The binder studied here, an 89-residue minibinder, covers a patch on a VOC domain-containing protein from Sphingobacterium. The patch runs from the end of a helix through a loop into a strand and takes in part of a second helix, mixing hydrophobic and acidic side chains.

Target sequence: MGRINLKAGKYIVLKIPMHLFEDTLHFYRDILLMDVEVKASFNAKKTKSAIIAFGNNTLRLEAEDQQLESNILLELSTDQMASAIEYFKANEVQIENSEASNHYLKDPAGNLIYLSTKD

Starting binder: MTEKEKQIARDIREIAEQLMNDPEVGADFSKEQLIEMLTIFQAARAGNNEAQGQGISLVAANPQAFKAYLFFSKQMEIIRELRKAAAAQ

The two are predicted to dock like this:
């Protein structure tokens, strides 16, 4: 057997239910103001996908009629926590809080985003 | 400026001109204000953390800024697709 050459790929893939694809795009594109590119699908009835520029990461949303395989935790940070919370509430973003002042956003597909202070 | 940056600046000016034709947006913003706003939105899309916060503050404060953002986002997607198609010929 020859040498095996492994390289990290470009994408982190978030698998989501098909019926939540548009709402999830709206969250990243229109609420978070991120660059979202919807990708042409060979079979749009079975899959839809989009590429999201999430800071230094590239996320790939892949929608299909399958159960979610994993629970991905992402992070955003802000130096204006109270204003950010009001903004997300005004846009009907689900926020889970604890008395320890940890804030987790939930995207429409159920993925969690830890909202931290600073940066 | 690089050629890519010059093209983006030109795209922003063209989109700002189109937004001035919307009576609600044009009533709230001058063309120069729109160019500044769209520049912030483009930097946010490119991953600039400070610009993302600035952009969110703009759209949170004014529904016409959000309308401008939605139009800008759609136009940049259309432009991206047109340029991909032209490059494939």

All structures and all shifts in binding described here come from computation, and no experiment has checked them. Each variant is made from, and compared with, the best design so far, called the parent.

## Variant 1: I56A

Ile56, in the binder's helix 4, rests against Leu33 and Tyr87 of the target. With alanine there, computed binding goes down sharply, and the complex cannot be modelled reliably. A methyl group is probably too small to span these two hydrophobic side chains.

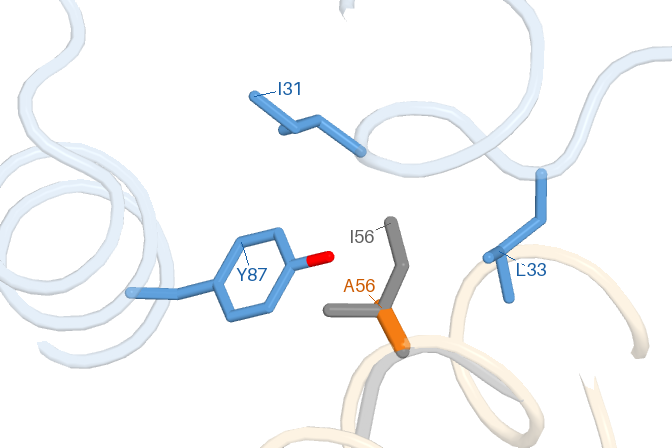
I56A overlaid on the parent's pose near target Ile31, Leu33 and Tyr87, with the old side chain gray, the new one orange and target residues blue. Only one of the repeated predictions is pictured each time, with dashes for its possible hydrogen bonds; the description keeps to bonds found in a majority of the models.

## Variant 2: Q52V and S73E

The binder's Gln52, in helix 4, hydrogen-bonds to the backbone of target Leu32, while Ser73 in helix 5 only grazes target Arg29. The pair comes out far behind in the prediction, with no dependable binding geometry. Valine's side chain cannot form that hydrogen bond, which may matter, though the glutamate could also be responsible.

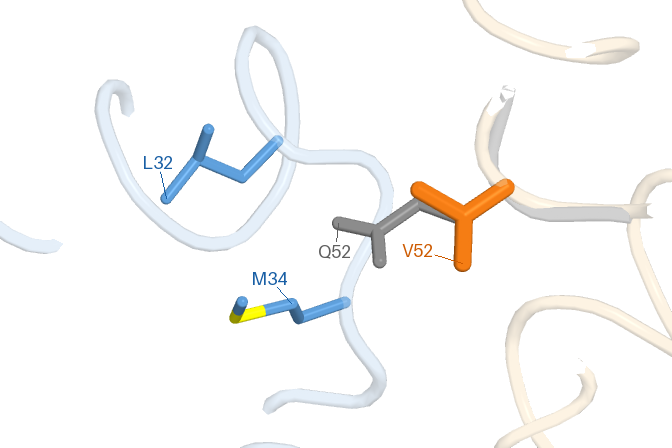
Q52V overlaid on the parent's pose, with target Leu32 and Met34.

## Variant 3: R45K and E81V

Arg45, in the binder's helix 3, lies against target Asp35 and forms a salt bridge with it. Glu81 in helix 5 sits near the like-charged target Glu37. Together the replacements are predicted to diminish binding greatly, and the binder's placement becomes uncertain. This is surprising, since lysine keeps the positive charge and valine removes a possible repulsion. Arginine's reach and shape may count, but the two effects cannot be separated.

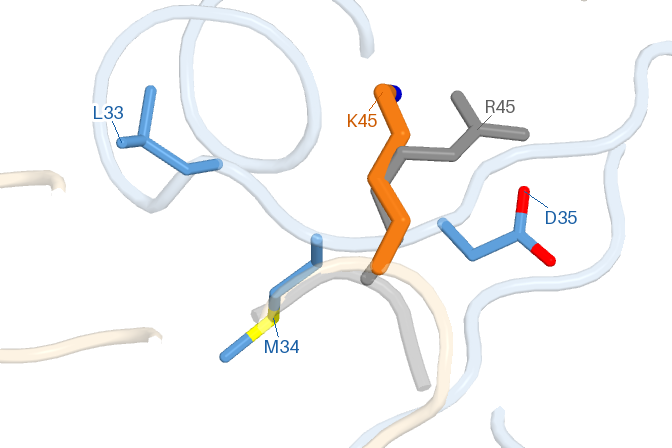
R45K beside target Leu33, Met34 and Asp35.

## Variant 4: F66H

Phe66, in the binder's helix 5, leans on target Asp30. Computed binding goes up with histidine, and this variant becomes the parent. His66 hydrogen-bonds to the Asp30 backbone, and the binder's Tyr69 gains contact with the same residue. A ring that can donate a hydrogen bond probably suits this polar helix end better than a purely hydrophobic one.

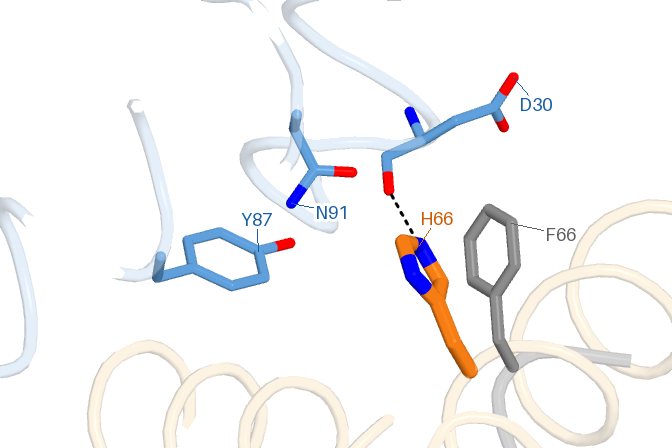
F66H with target Asp30, Tyr87 and Asn91.

## Variant 5: I56A

The alanine replacement returns, now alongside His66, in a parent whose Ile56 still touches target Leu33 and Tyr87. It is predicted to diminish binding severely. This time the contacts can be read: Ala56 keeps Tyr87 but loses Leu33, and the binder's Gln52 loses its hydrogen bond to the target's Leu32 backbone. Isoleucine's bulk seems both to fill space and to hold its helix in position.

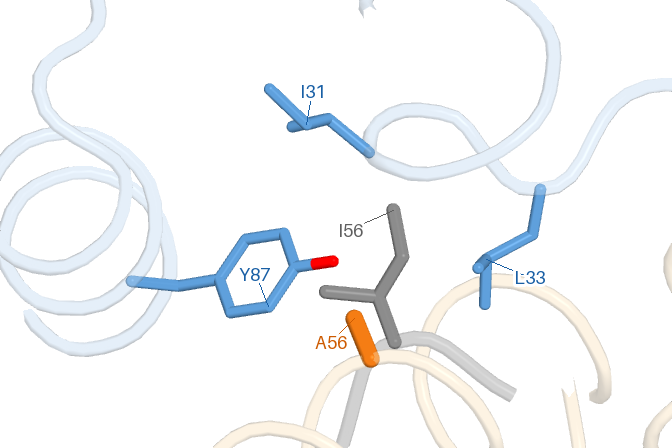
I56A among target Ile31, Leu33 and Tyr87.

## Variant 6: M20Q

Met20, in the binder's helix 1, makes no lasting contact with the target. The variant comes out about level in the prediction, so the parent stays. Glutamine makes no lasting contact either, which probably explains why the extra polarity matters so little.

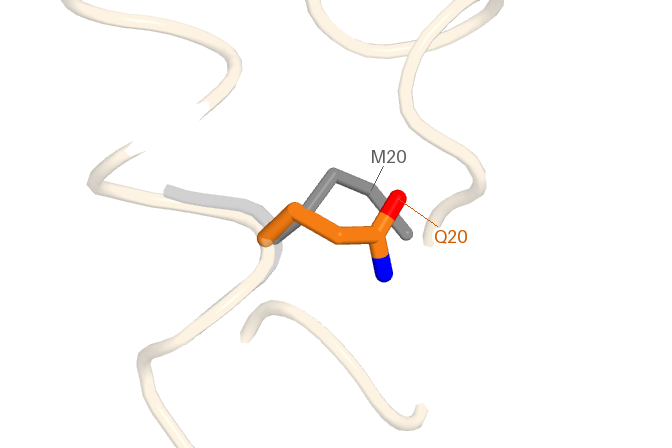
M20Q, with no target residue near enough to show.

## Variant 7: I56E and E81P

These replacements affect the binder's Ile56, nestled against target Leu33 and Tyr87, and its Glu81, near target Glu37. Computed binding goes down steeply, and no trustworthy arrangement of the two proteins emerges. Glutamate brings a charge into a hydrophobic contact, and proline tends to disrupt helices, so either could be the cause.

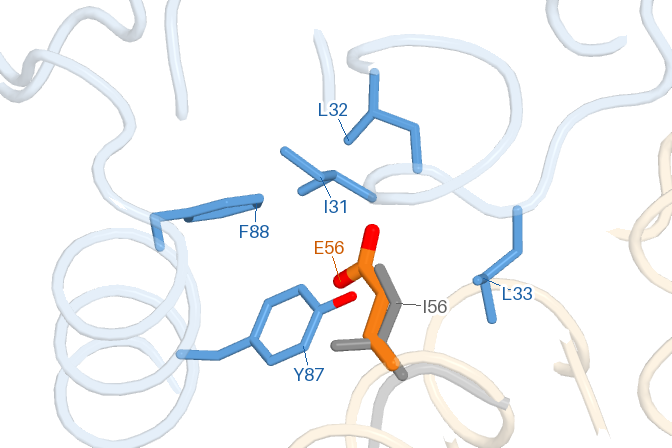
I56E overlaid on the parent's pose, with target Ile31, Leu32, Leu33, Tyr87 and Phe88.

## Variant 8: R45A

In the current parent, Arg45 lies across target Met34 and Asp35 and pairs with the aspartate's charge. Alanine puts the design far behind in the prediction. Ala45 still touches Asp35, but the salt bridge and the Met34 contact are gone. Since this is the only replacement, it shows that the arginine matters, probably through both its charge and its length.

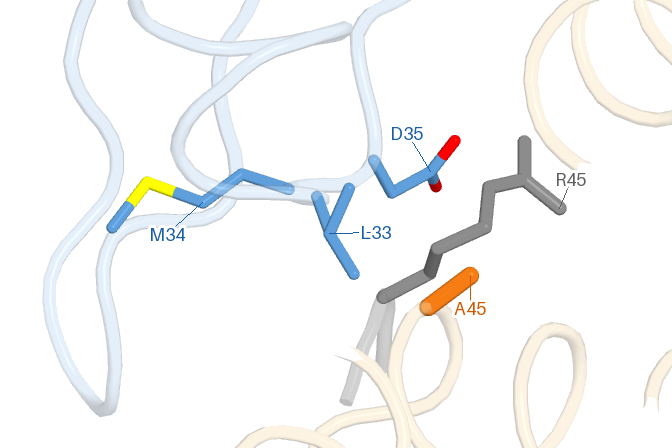
R45A next to target Leu33, Met34 and Asp35.

## Variant 9: L70Y

Leu70, in the binder's helix 5, sits against target Asp30. Tyrosine is predicted to diminish binding. It touches the same aspartate and gains no hydrogen bond. The contacts offer no clear explanation, although the larger ring may fit less well.

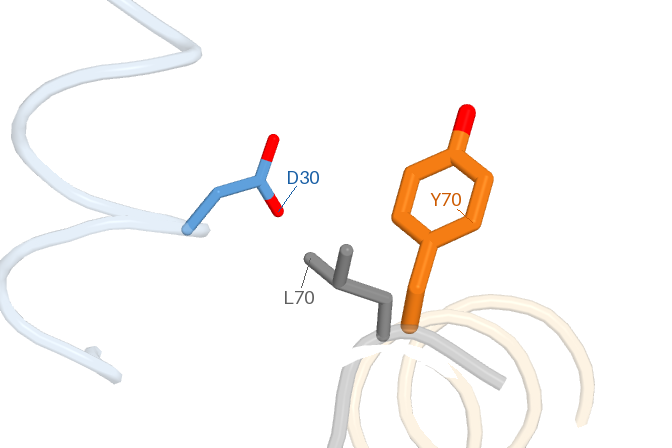
L70Y beside target Asp30.

## Variant 10: F41Y

The ring of Phe41, in the binder's helix 3, presses on target Leu33. With a hydroxyl added to it, computed binding goes down. Tyr41 only brushes the leucine, perhaps because the ring shifts to keep its polar tip out of hydrophobic surroundings.

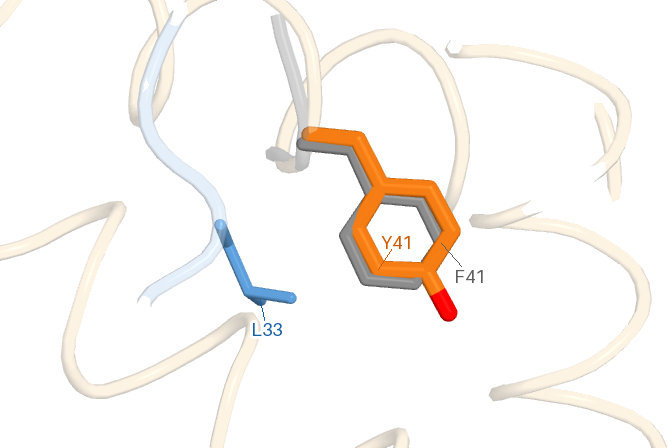
F41Y beside target Leu33.

## Variant 11: A44R

Ala44, in the binder's helix 3, has only glancing contact with target Leu33. The arginine variant comes out well behind in the prediction, by a large margin. Arg44 does lie against Leu33 and hydrogen-bond to the target's Leu32 backbone, and the binder's Tyr69 gains a bond to the Leu33 backbone. However, the binder's Gln52 loses its own bond to Leu32, and Tyr69 leaves target Asp30. The long side chain appears to win its contacts by displacing existing ones.

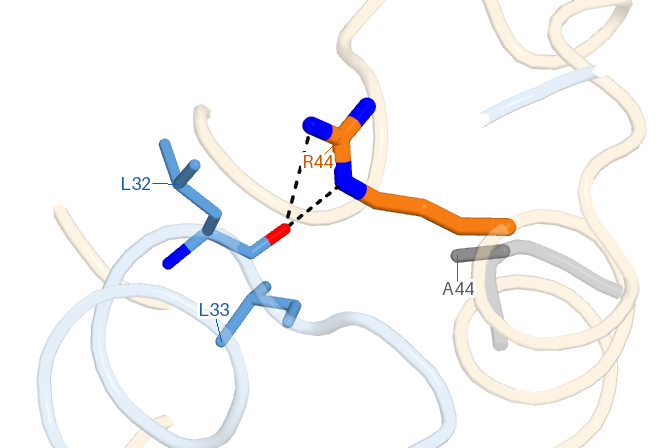
A44R with target Leu32 and Leu33.

## Variant 12: R45Y and A60S

The binder's Arg45 covers target Met34 and forms the Asp35 salt bridge, while Ala60 in helix 4 touches target Tyr87. A large drop in computed binding follows the two replacements. Tyr45 still covers Met34 and Asp35, and Ser60 still meets Tyr87, but the salt bridge disappears. That loss is a likely cause, in line with R45A, though serine may contribute.

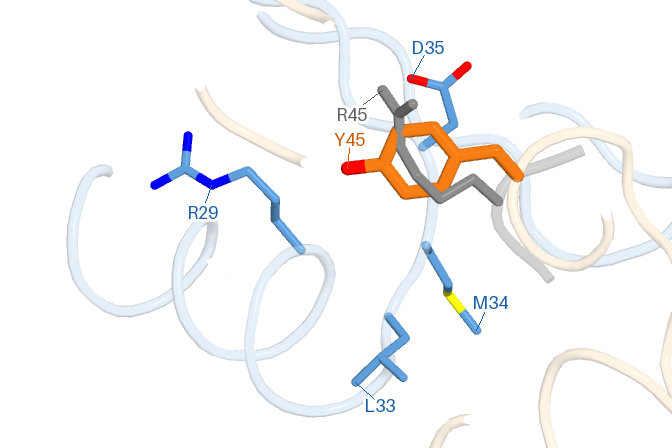
R45Y with target Arg29, Leu33, Met34 and Asp35.

## Variant 13: G55A

Gly55, in the binder's helix 4, lies just within reach of target Leu33. Adding a methyl group is predicted to diminish binding. Ala55 makes no firmer contact, while the binder's Tyr69 moves its hydrogen bond from the target's Arg29 backbone to that of Leu33 and loses touch with Asp30. Even this small addition may crowd the interface.

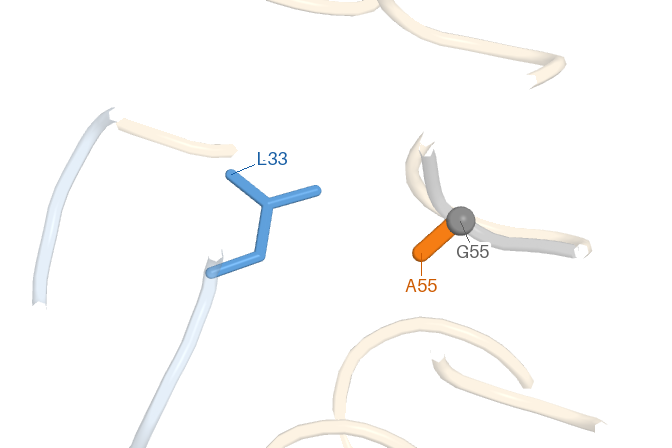
G55A near target Leu33.

## Variant 14: A9E

Ala9 belongs to the binder's helix 1 and has no steady partner on the target. Computed binding is essentially unchanged with glutamate, and the parent is retained. Glu9 finds no partner either, so its charge is presumably too remote to matter.

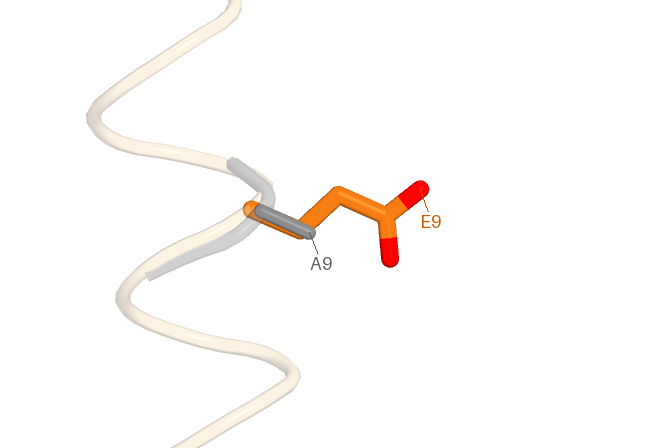
A9E, with no target residue close enough to draw.

## Variant 15: A44S and E77D

The binder's Ala44 skims target Leu33, and Glu77 in helix 5 skims target Val38. The two replacements are predicted to boost binding, and both pass into the new parent. Ser44 hydrogen-bonds to the Leu33 backbone, while Asp77 sits near target Asp35, a like-charge pairing that would normally be unfavorable. Serine is a plausible source of the gain, adding a bond without arginine's bulk, but neither replacement is tested alone.

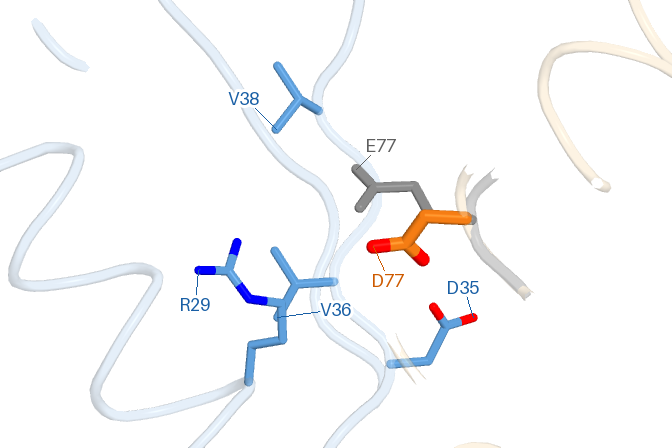
E77D with target Arg29, Asp35, Val36 and Val38.

## Variant 16: V59D and A60R

Val59 and Ala60, neighbors in the binder's helix 4, both rest on target Tyr87. This variant falls far behind in the prediction, and its position on the target is unresolved. Two charged side chains probably make a poor surface for the aromatic ring, though their separate effects are unknown.

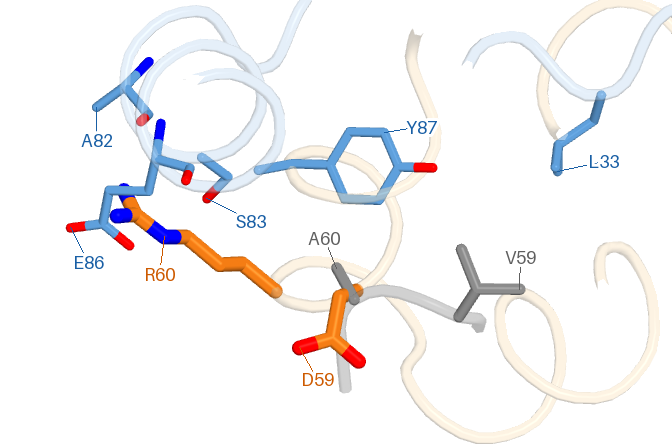
V59D and A60R overlaid on the parent's pose, with target Leu33, Ala82, Ser83, Glu86 and Tyr87.

## Variant 17: M20Q

Glutamine again replaces the binder's Met20, which still has no steady target contact in the parent carrying Ser44 and Asp77. Computed binding hardly moves, and the replacement is not kept. Gln20 likewise stays clear of the interface.

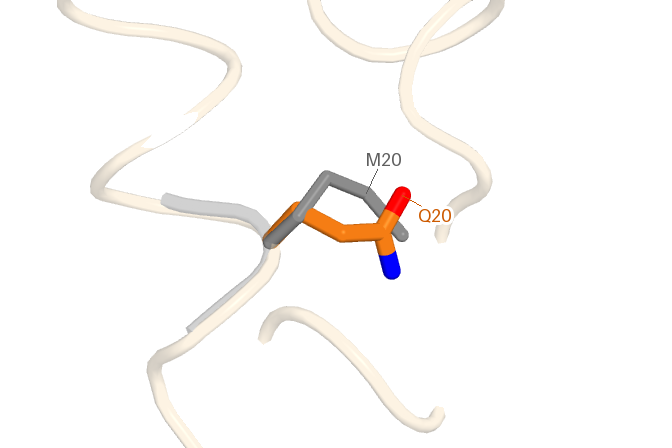
M20Q, with no target residue in range to display.

## What the predictions favor

The best design is variant 15, which carries F66H, A44S and E77D. It comes out far ahead of the starting binder in the prediction, with a confidently modelled interface.

Final binder: MTEKEKQIARDIREIAEQLMNDPEVGADFSKEQLIEMLTIFQASRAGNNEAQGQGISLVAANPQAHKAYLFFSKQMDIIRELRKAAAAQ

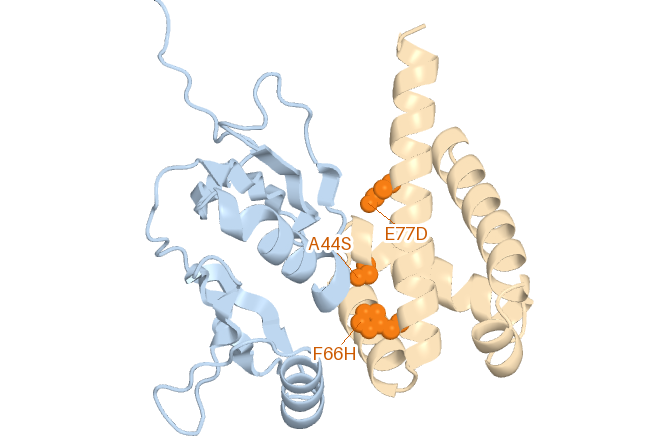
The final complex, with the target pale blue, the binder pale orange and the side chains that differ from the start as orange spheres.

The predictions favor a close hydrophobic fit against the target's Leu33 and Tyr87. On the binder, that means a bulky nonpolar side chain like isoleucine at 56, with Val59 and Ala60 beside it. Phenylalanine is preferred to tyrosine at 41, and glycine to alanine at 55.

The target's backbone from Arg29 to Leu33 offers hydrogen bonds, which the binder takes up with Tyr69, His66, Gln52 and Ser44. Histidine at 66 is the one gain traced to a single replacement. Position 44 appears to suit a small polar side chain, and at nearby target Asp30, the binder's Leu70 does better than tyrosine.

The target's Asp35 and Glu37 call for positive partners, above all arginine at binder position 45. The binder's Arg80 and Lys84 also form salt bridges there, though neither is varied. The replacements at 9 and 20, away from the interface, make little difference. The predictions argue against shrinking Ile56, removing the charge at 45, adding bulk at 44 or 55 and, less certainly, placing charges against the target's Leu33 and Tyr87.